The target was the CARD domain of human caspase recruitment domain-containing protein 9: NDDECWSVLEGFRVTLTSVIDPSRITPYLRQCKVLNPDDEEQVLSDPNLVIRKRKVGVLLDILQRTGHKGYVAFLESLELYYPQLYKKVTGKE

The starting design was a 68-residue minibinder: MTKQEYKELAIRVMEEYIRYDPEEAESARAVIEFVRDMDKSYNPKEIRYLKDKIAEYRAALAELKAAQ

A model of the two together, with the target as the first chain:
């Protein structure tokens, strides 16, 4: 069932990696204990477009390994910091 | 500059970027769609986002042009 929730987000991976600044959401994710400080350092934002997108991809992979807990925390971070994107990925437009 | 003017500028910069880096077109178009979906209401967080995206894609574009 953890794979089912994350598989829904896989259809949005290009959008998520292209739109998100990972440093906007990682403090929240650390507070939810789905991201540890070492992993947070790995995905810090970068002004280079290609690197920033890669780091968002790495962040999504890290969160997927936490299963449902990471999925819930990630959606909460989108609701807080990217509400338009939250509505798109959850179908609440 | 108004939010609408920032939106139009961001889209214009990203469309130019696509011309120089067509392999990134899907990614840039995802951002363009996100920008187009922003409503008309004033929102300083969205304006900051637009400024950041303009700067990000301008820097990427300048890098591509310097390599030619």
């Amino acid at each position: 069932n953890d794979d089912e929730c994350w598989s829904v987000l896989e259809g949005f991976r290009v959008t998520l990696t292209s739109v998100i600044d990972p440093s906007r959401i990682t403090p929240y994710l650390r507070q939810c204990k789905v991201l540890n400080p070492d992993d947070e350092e790995q995905v810090l934002s970068d002004p280079n477009l290609v690197i920033r997108k890669r780091k968002v991809g790495v962040l999504l992979d890290i969160l997927q390994r936490t299963g449902h807990k990471g999925y819930v925390a990630f959606l909460e971070s989108l609701e807080l910091y990217y509400p338009q994107l939250y509505k798109k990925v959850t179908g609440k437009e | 500059m108004t939010k609408q003017e920032y939106k139009e500028l961001a889209i214009r910069v990203m469309e130019e970027y696509i011309r120089y880096d067509p392999e990134e077109a899907e990614s840039a178009r995802a951002v363009i769609e996100f920008v187009r979906d922003m409503d008309k209401s004033y929102n300083p967080k969205e304006i900051r986002y637009l400024k950041d995206k303009i700067a990000e894609y301008r820097a990427a574009l300048a890098e591509l042009k310097a390599a030619q």

The site comprised a helical stretch of the target bearing V14, T15, S18 and V19, the nearby loop residue D21, a patch formed by L49, V50, R52 and K53, and much of the segment from L80 to K88. The binder met it mainly through helices 2 and 3. All structures and binding outcomes were computed, and none was measured. Each candidate was made from the best design so far, the incumbent, and compared with it.

The first candidate carried E24F+F34W, and the predicted outcome was a large decline in binding. Binder E24 had formed a salt bridge with target K53, while binder F34, in helix 2, had rested against target V19 and Q84. The candidate could not be placed reliably on the target. Loss of the charge pair or crowding by the larger tryptophan could each have been responsible.

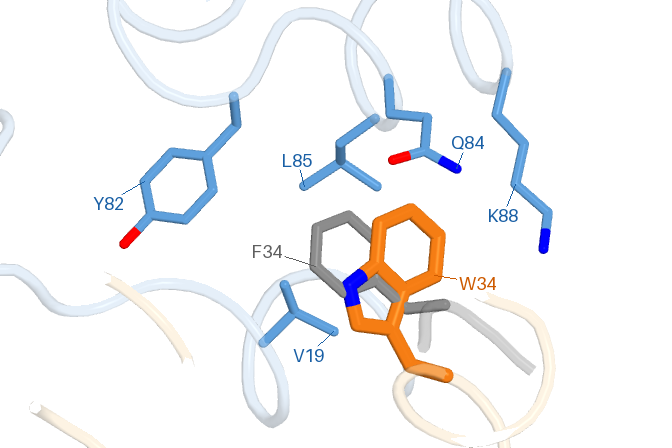
F34W is shown with target V19, Y82, Q84, L85 and K88, with the old side chain gray, the new one orange and target residues blue. These views use one predicted model apiece and draw its polar contacts as dashes; the text goes by what most predictions agree on, which may be fewer bonds.

In silico, V31M raised affinity for the target. In helix 2, valine had touched only target S18, whereas the longer methionine also reached V19. Binder E24, A30 and F34 gained packing against target V50, V14 and L85, respectively, although binder S27 lost a hydrogen bond to S18. Broader nonpolar contact probably accounted for the gain, and this candidate became the incumbent.

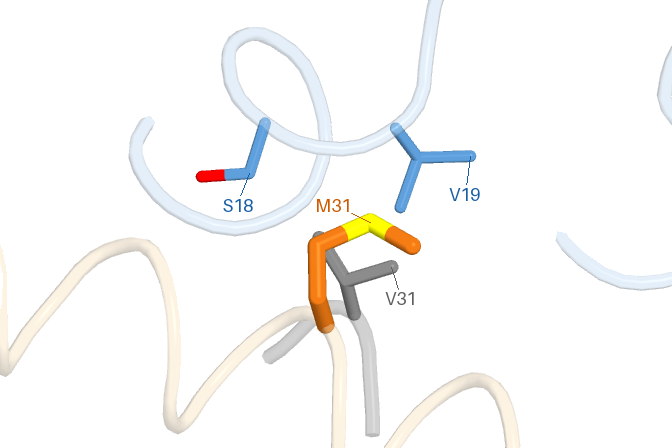
V31M is shown with target S18 and V19.

The computed effect of S27D+E56D on binding was unfavorable. Binder D27 replaced serine's hydrogen bond to target K53 with a salt bridge, and binder D56 kept the salt bridge to target R52. Elsewhere, binder A30 left target V14, and target R24 paired with binder D52 but came near the like-charged binder R48. These mixed changes did not clearly explain the decline.

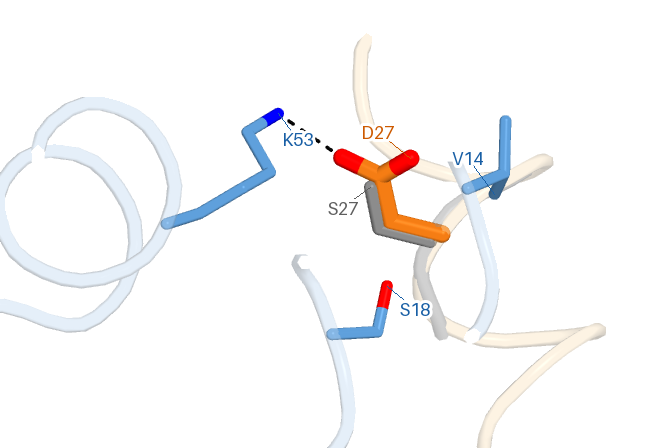
S27D is shown with target V14, S18 and K53.

The S27Q+Y57F candidate was expected to bind far less tightly than the incumbent. Binder S27 had hydrogen-bonded to target S18 and K53, and binder Y57 had lain against target L49. No dependable binding arrangement emerged afterward. Glutamine may have suited the local hydrogen bonding poorly, but its effect could not be separated from removal of the tyrosine hydroxyl.

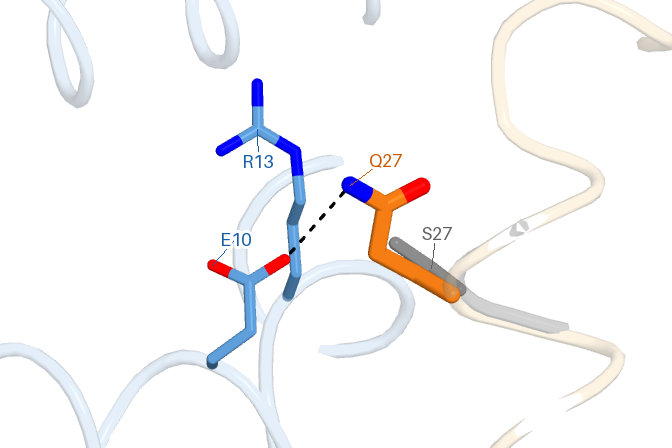
S27Q is shown with target E10 and R13, with the old binder laid onto the new pose.

In the predictions, Y49W appeared to be neutral. The tyrosine, in binder helix 3, had hydrogen-bonded to the backbone of target V19, while tryptophan only grazed V19 and Y82. The salt bridge from binder E33 to target K88 also disappeared. Neither polar contact therefore seemed essential, but the larger ring offered no advantage and was not retained.

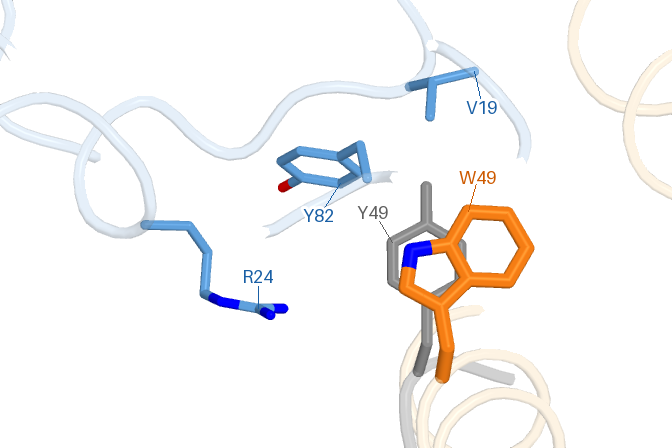
Y49W is shown with target V19, R24 and Y82.

The binder next received M31V+K45I, with essentially no change in predicted binding. Restoring valine gave up the contact from position 31 to target V19. Binder K45 had only skimmed target R24, and isoleucine found no lasting partner. Since V31M alone had helped, K45I may have offset its reversal, though the contacts did not show how. The incumbent kept M31 and K45.

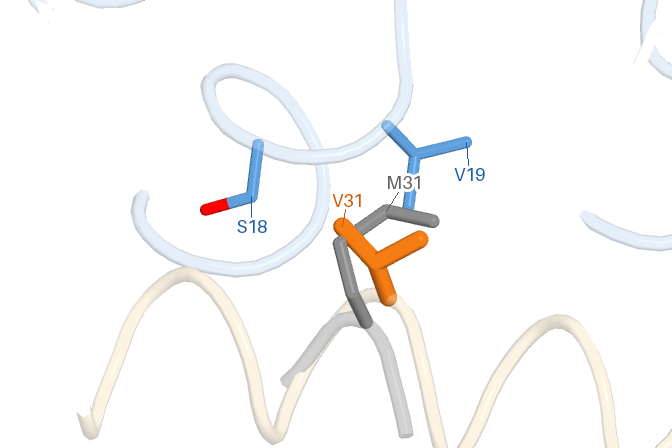
M31V is shown with target S18 and V19.

As modelled, S27Y left affinity about the same. Tyrosine preserved the backbone hydrogen bond to target S18 and exchanged the hydrogen bond to target K53 for packing against that lysine and V14. Binder position 27 thus had room for a large ring, whose packing plausibly compensated for the lost polar contact. The edit was not carried forward.

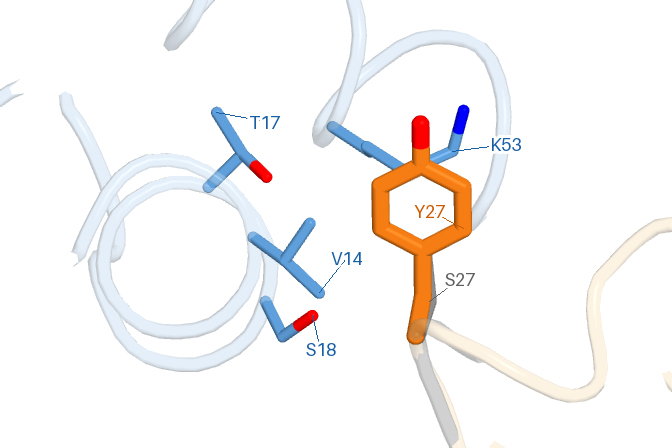
S27Y is shown with target V14, T17, S18 and K53.

For D39E+E56Q+Y57L, the predicted effect on binding was strongly unfavorable. Binder D39 had lacked a stable contact, but binder E56 had formed a salt bridge with target R52, and binder Y57 had covered target L49. The candidate's position on the target was uncertain. Neutralizing the acid while shrinking its aromatic neighbor may have loosened this part of helix 3.

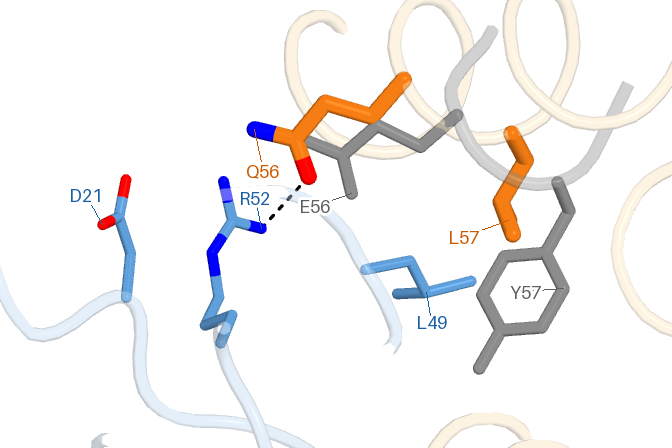
E56Q+Y57L is shown with target D21, L49 and R52.

The F34V+M38Y candidate was predicted to bind much more weakly than the incumbent. Binder F34 had spanned target V19, Q84 and L85, and the binder's loop residue M38 had leaned on Q84. No trustworthy complex was obtained. Valine has neither the reach nor the flat surface of phenylalanine and may have left a gap, although the tyrosine could also have interfered.

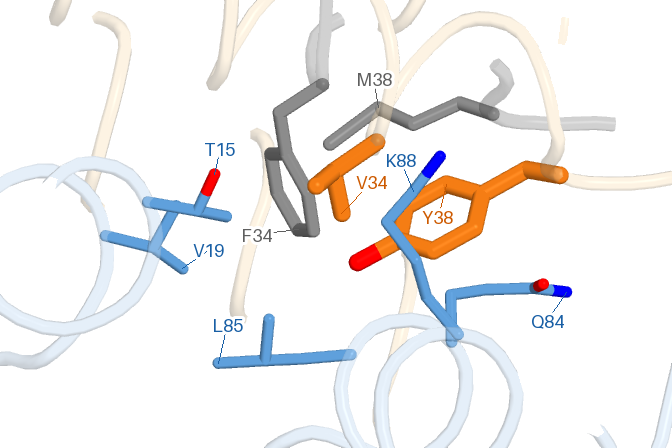
F34V+M38Y is shown with target T15, V19, Q84, L85 and K88.

By computation, E26M appeared to compromise binding. Methionine lay against target V14 as glutamate had, but binder S27 lost its hydrogen bond to target K53, binder E33 its salt bridge to target K88, and binder M38 its contact with target Q84. A more hydrophobic side chain thus added no local contact, and the losses elsewhere suggested a subtle change in how helix 2 sat.

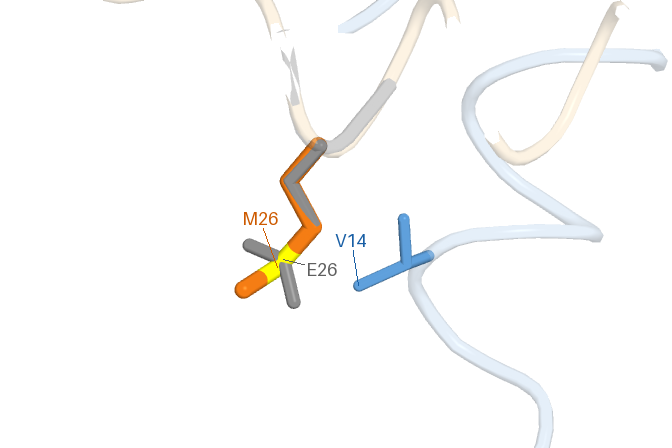
E26M is shown with target V14.

With M31V+E46D+Y49F, the predicted outcome was an improvement in binding. Binder E46 had scarcely reached target Q84, whereas the shorter aspartate hydrogen-bonded to it and packed against it. Binder F49, lacking the hydroxyl that had bonded to the backbone of target V19, settled against V19 and Y82, both suitable partners for a nonpolar ring. Binder V31 touched only target S18, but binder F34 extended to target T15 and K88, and binder D39 gained a backbone hydrogen bond to Q84. Closer engagement around Q84 probably contributed, though no edit could be credited alone. All three were carried into the new incumbent.

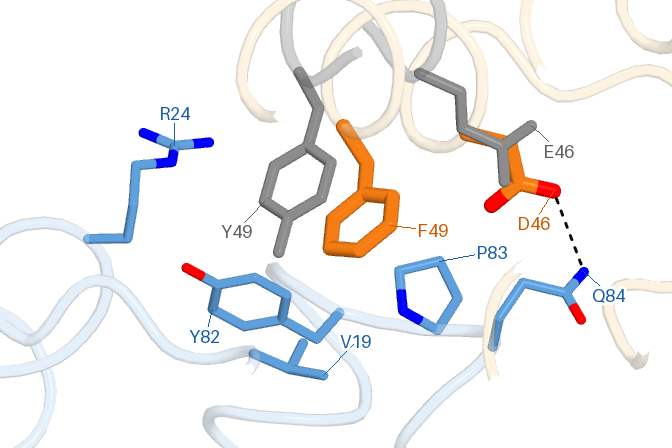
Y49F+E46D is shown with target V19, R24, Y82, P83 and Q84.

In silico, F34N+D39R+K53V sharply lowered affinity. Binder F34 had contacted target T15, V19, Q84, L85 and K88, binder D39 had paired with target K87, and binder K53 had hydrogen-bonded to the backbone of target V19. The candidate had no reliable placement. Removing the ring, setting a positive charge near K87 or losing the lysine's hydrogen bond could each have been costly.

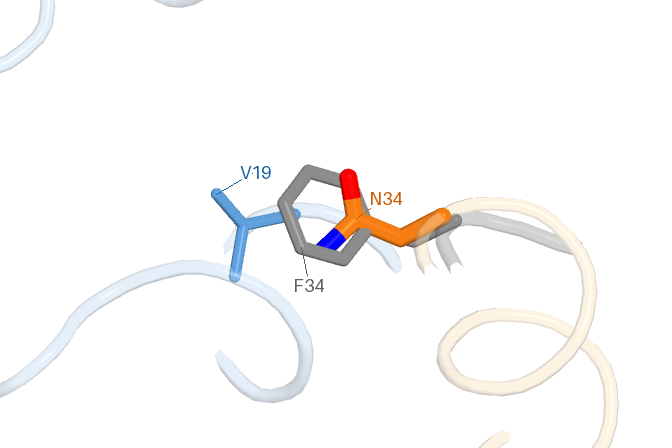
F34N is shown with target V19, with the old binder laid onto the new pose.

The computed effect of D46N+K51Q on binding was severely unfavorable. Binder D46 had hydrogen-bonded to target Q84, while binder K51 had made no persistent contact, and the new complex was too uncertain to interpret. Asparagine is close to aspartate in size, so the acid's charge or hydrogen-bond acceptance may have mattered. An indirect effect of K51Q remained possible.

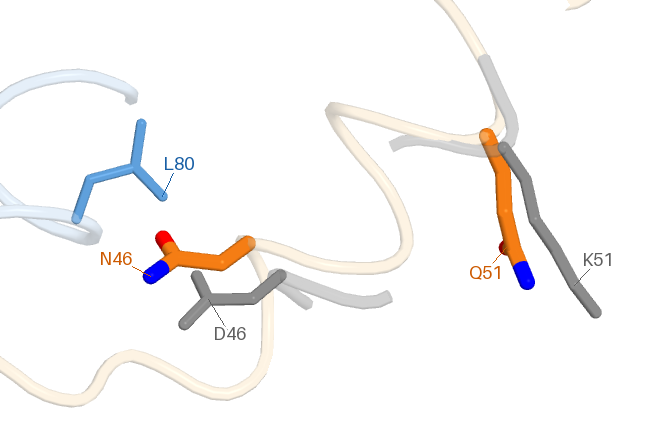
D46N+K51Q is shown with target L80, with the old binder laid onto the new pose.

The R48E+K53E candidate was expected to bind far less tightly than the incumbent. Binder R48 and K53 had stood near the like charges of target R24 and R52, respectively, yet reversing their charges yielded no well-defined complex. Binder K53 had also packed against target V19 and donated a hydrogen bond to its backbone, which a carboxylate cannot do. Those contacts may have been worth more than any relief of repulsion.

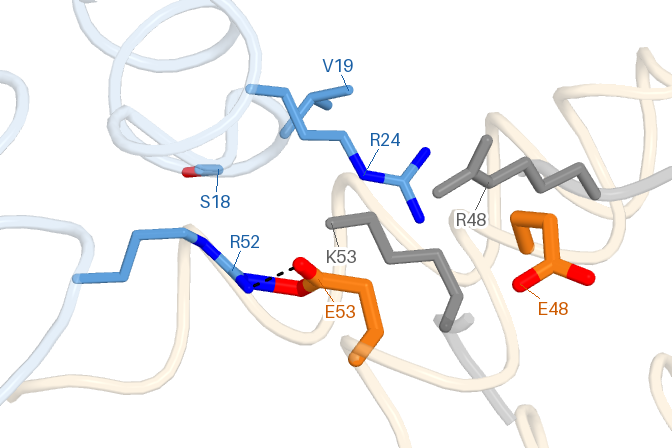
K53E+R48E is shown with target S18, V19, R24 and R52.

In the predictions, M38S+D39N+K53Y appeared to compromise binding greatly. In the binder loop, S38 only brushed target Q84, and N39 lost aspartate's hydrogen bonds to Q84 and its salt bridge to target K87. Binder Y53 still bonded to the backbone of target V19, but the binder shifted, and its F34 left target T15 and L85 while gaining Y82. Weaker anchoring of the loop was a plausible cause, though the tyrosine may have shared in it.

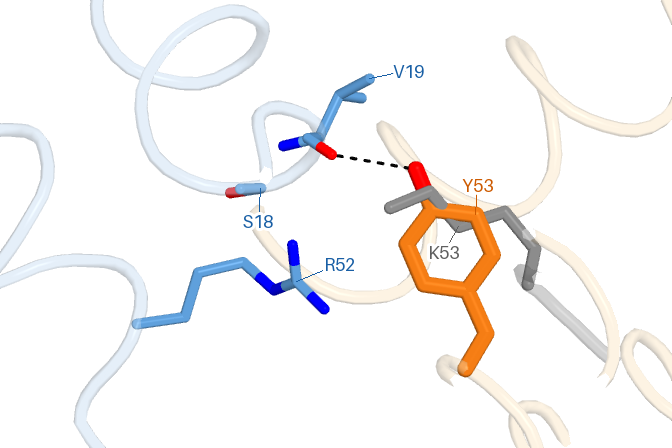
K53Y is shown with target S18, V19 and R52.

The binder then received K40E+K45I, and the predicted outcome was a slight improvement in binding. Binder K45 had by now been touching target P83 and hydrogen-bonding to the backbone of target L80. Isoleucine kept only the P83 contact, a reasonable match for the nonpolar proline ring. Binder loop position 40 had no consistent partner before or after, while binder A30 regained target V14. The source of the small gain was unresolved, and both edits entered the incumbent.

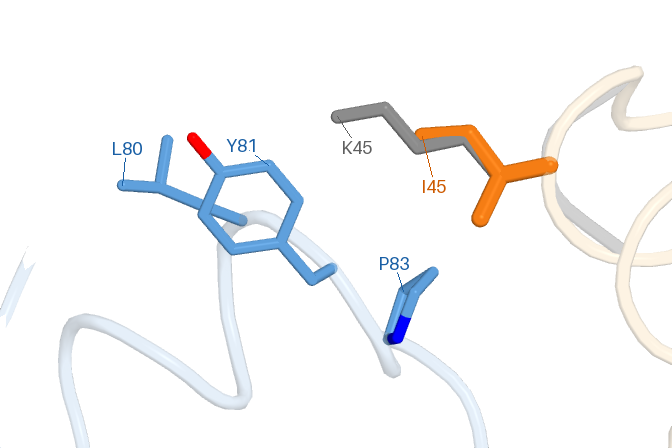
K45I is shown with target L80, Y81 and P83.

As modelled, R12E+S27D+E56D lowered affinity. Binder position 12, in helix 1, made no sustained contact in either form. Binder D27 and D56 formed salt bridges with target K53 and R52, but binder E26 and A30 lost target V14, and binder F34 lost target T15. As with the earlier S27D+E56D candidate, a new salt bridge came with reduced helix 2 packing, which may have outweighed it.

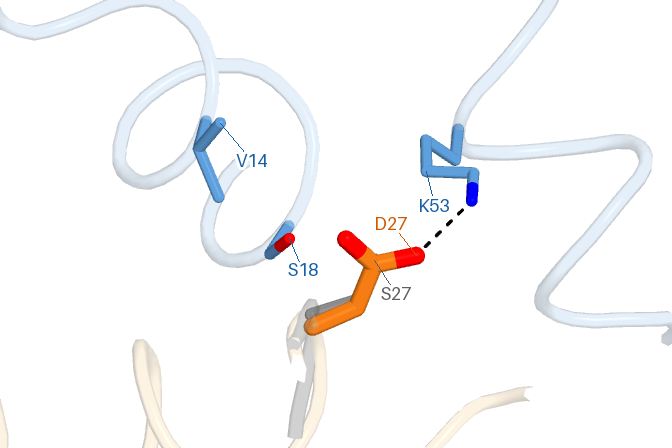
S27D is shown with target V14, S18 and K53.

The best design overall carried K40E+K45I+E46D+Y49F and was predicted to bind far better than the start, with a confidently modelled interface. Its sequence was: MTKQEYKELAIRVMEEYIRYDPEEAESARAVIEFVRDMDESYNPIDIRFLKDKIAEYRAALAELKAAQ

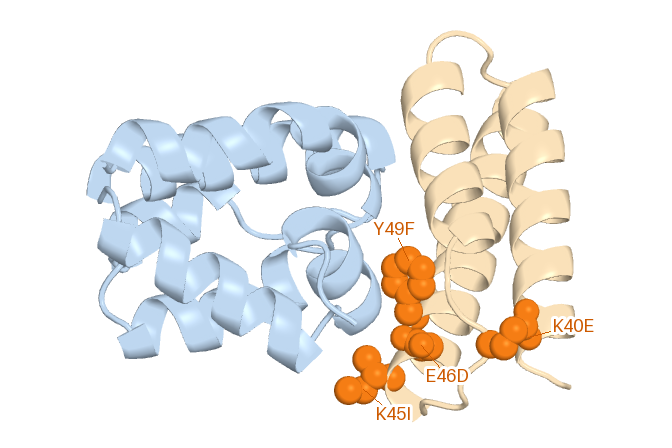
The final complex is shown with the target pale blue, the binder pale orange and the side chains that differ from the start as orange spheres.

Taken together, the predictions favored a binder that covered target V19 with nonpolar side chains and supplied polar partners to target Q84. Binder F34 linked these regions, and F49 lay against target V19 and Y82. Around them, the preferred design placed methionine at 38 against Q84, isoleucine at 45 against target P83, and aspartates at 39 and 46 to hydrogen-bond with Q84. Binder D37 and D39 matched the positive charges of target K88 and K87. Across the rest of the site, binder E24 and E56 paired with target K53 and R52, binder Y57 met target L49, and binder E26 and A30 met target V14. Binder position 31 accepted valine or methionine, depending on context, and position 27 accepted serine or tyrosine.

The predictions disfavored methionine at binder position 26. They also disfavored candidates that replaced binder F34, removed the acids at 24, 39, 46 or 56, combined S27D with E56D, or replaced binder K53, despite its nearness to a target arginine. Those edits were tested only in combination, so their individual costs remained inferences. Overall, preserving packing and the hydrogen bonds around target V19 and Q84 appeared more valuable for predicted binding than adding charge pairs.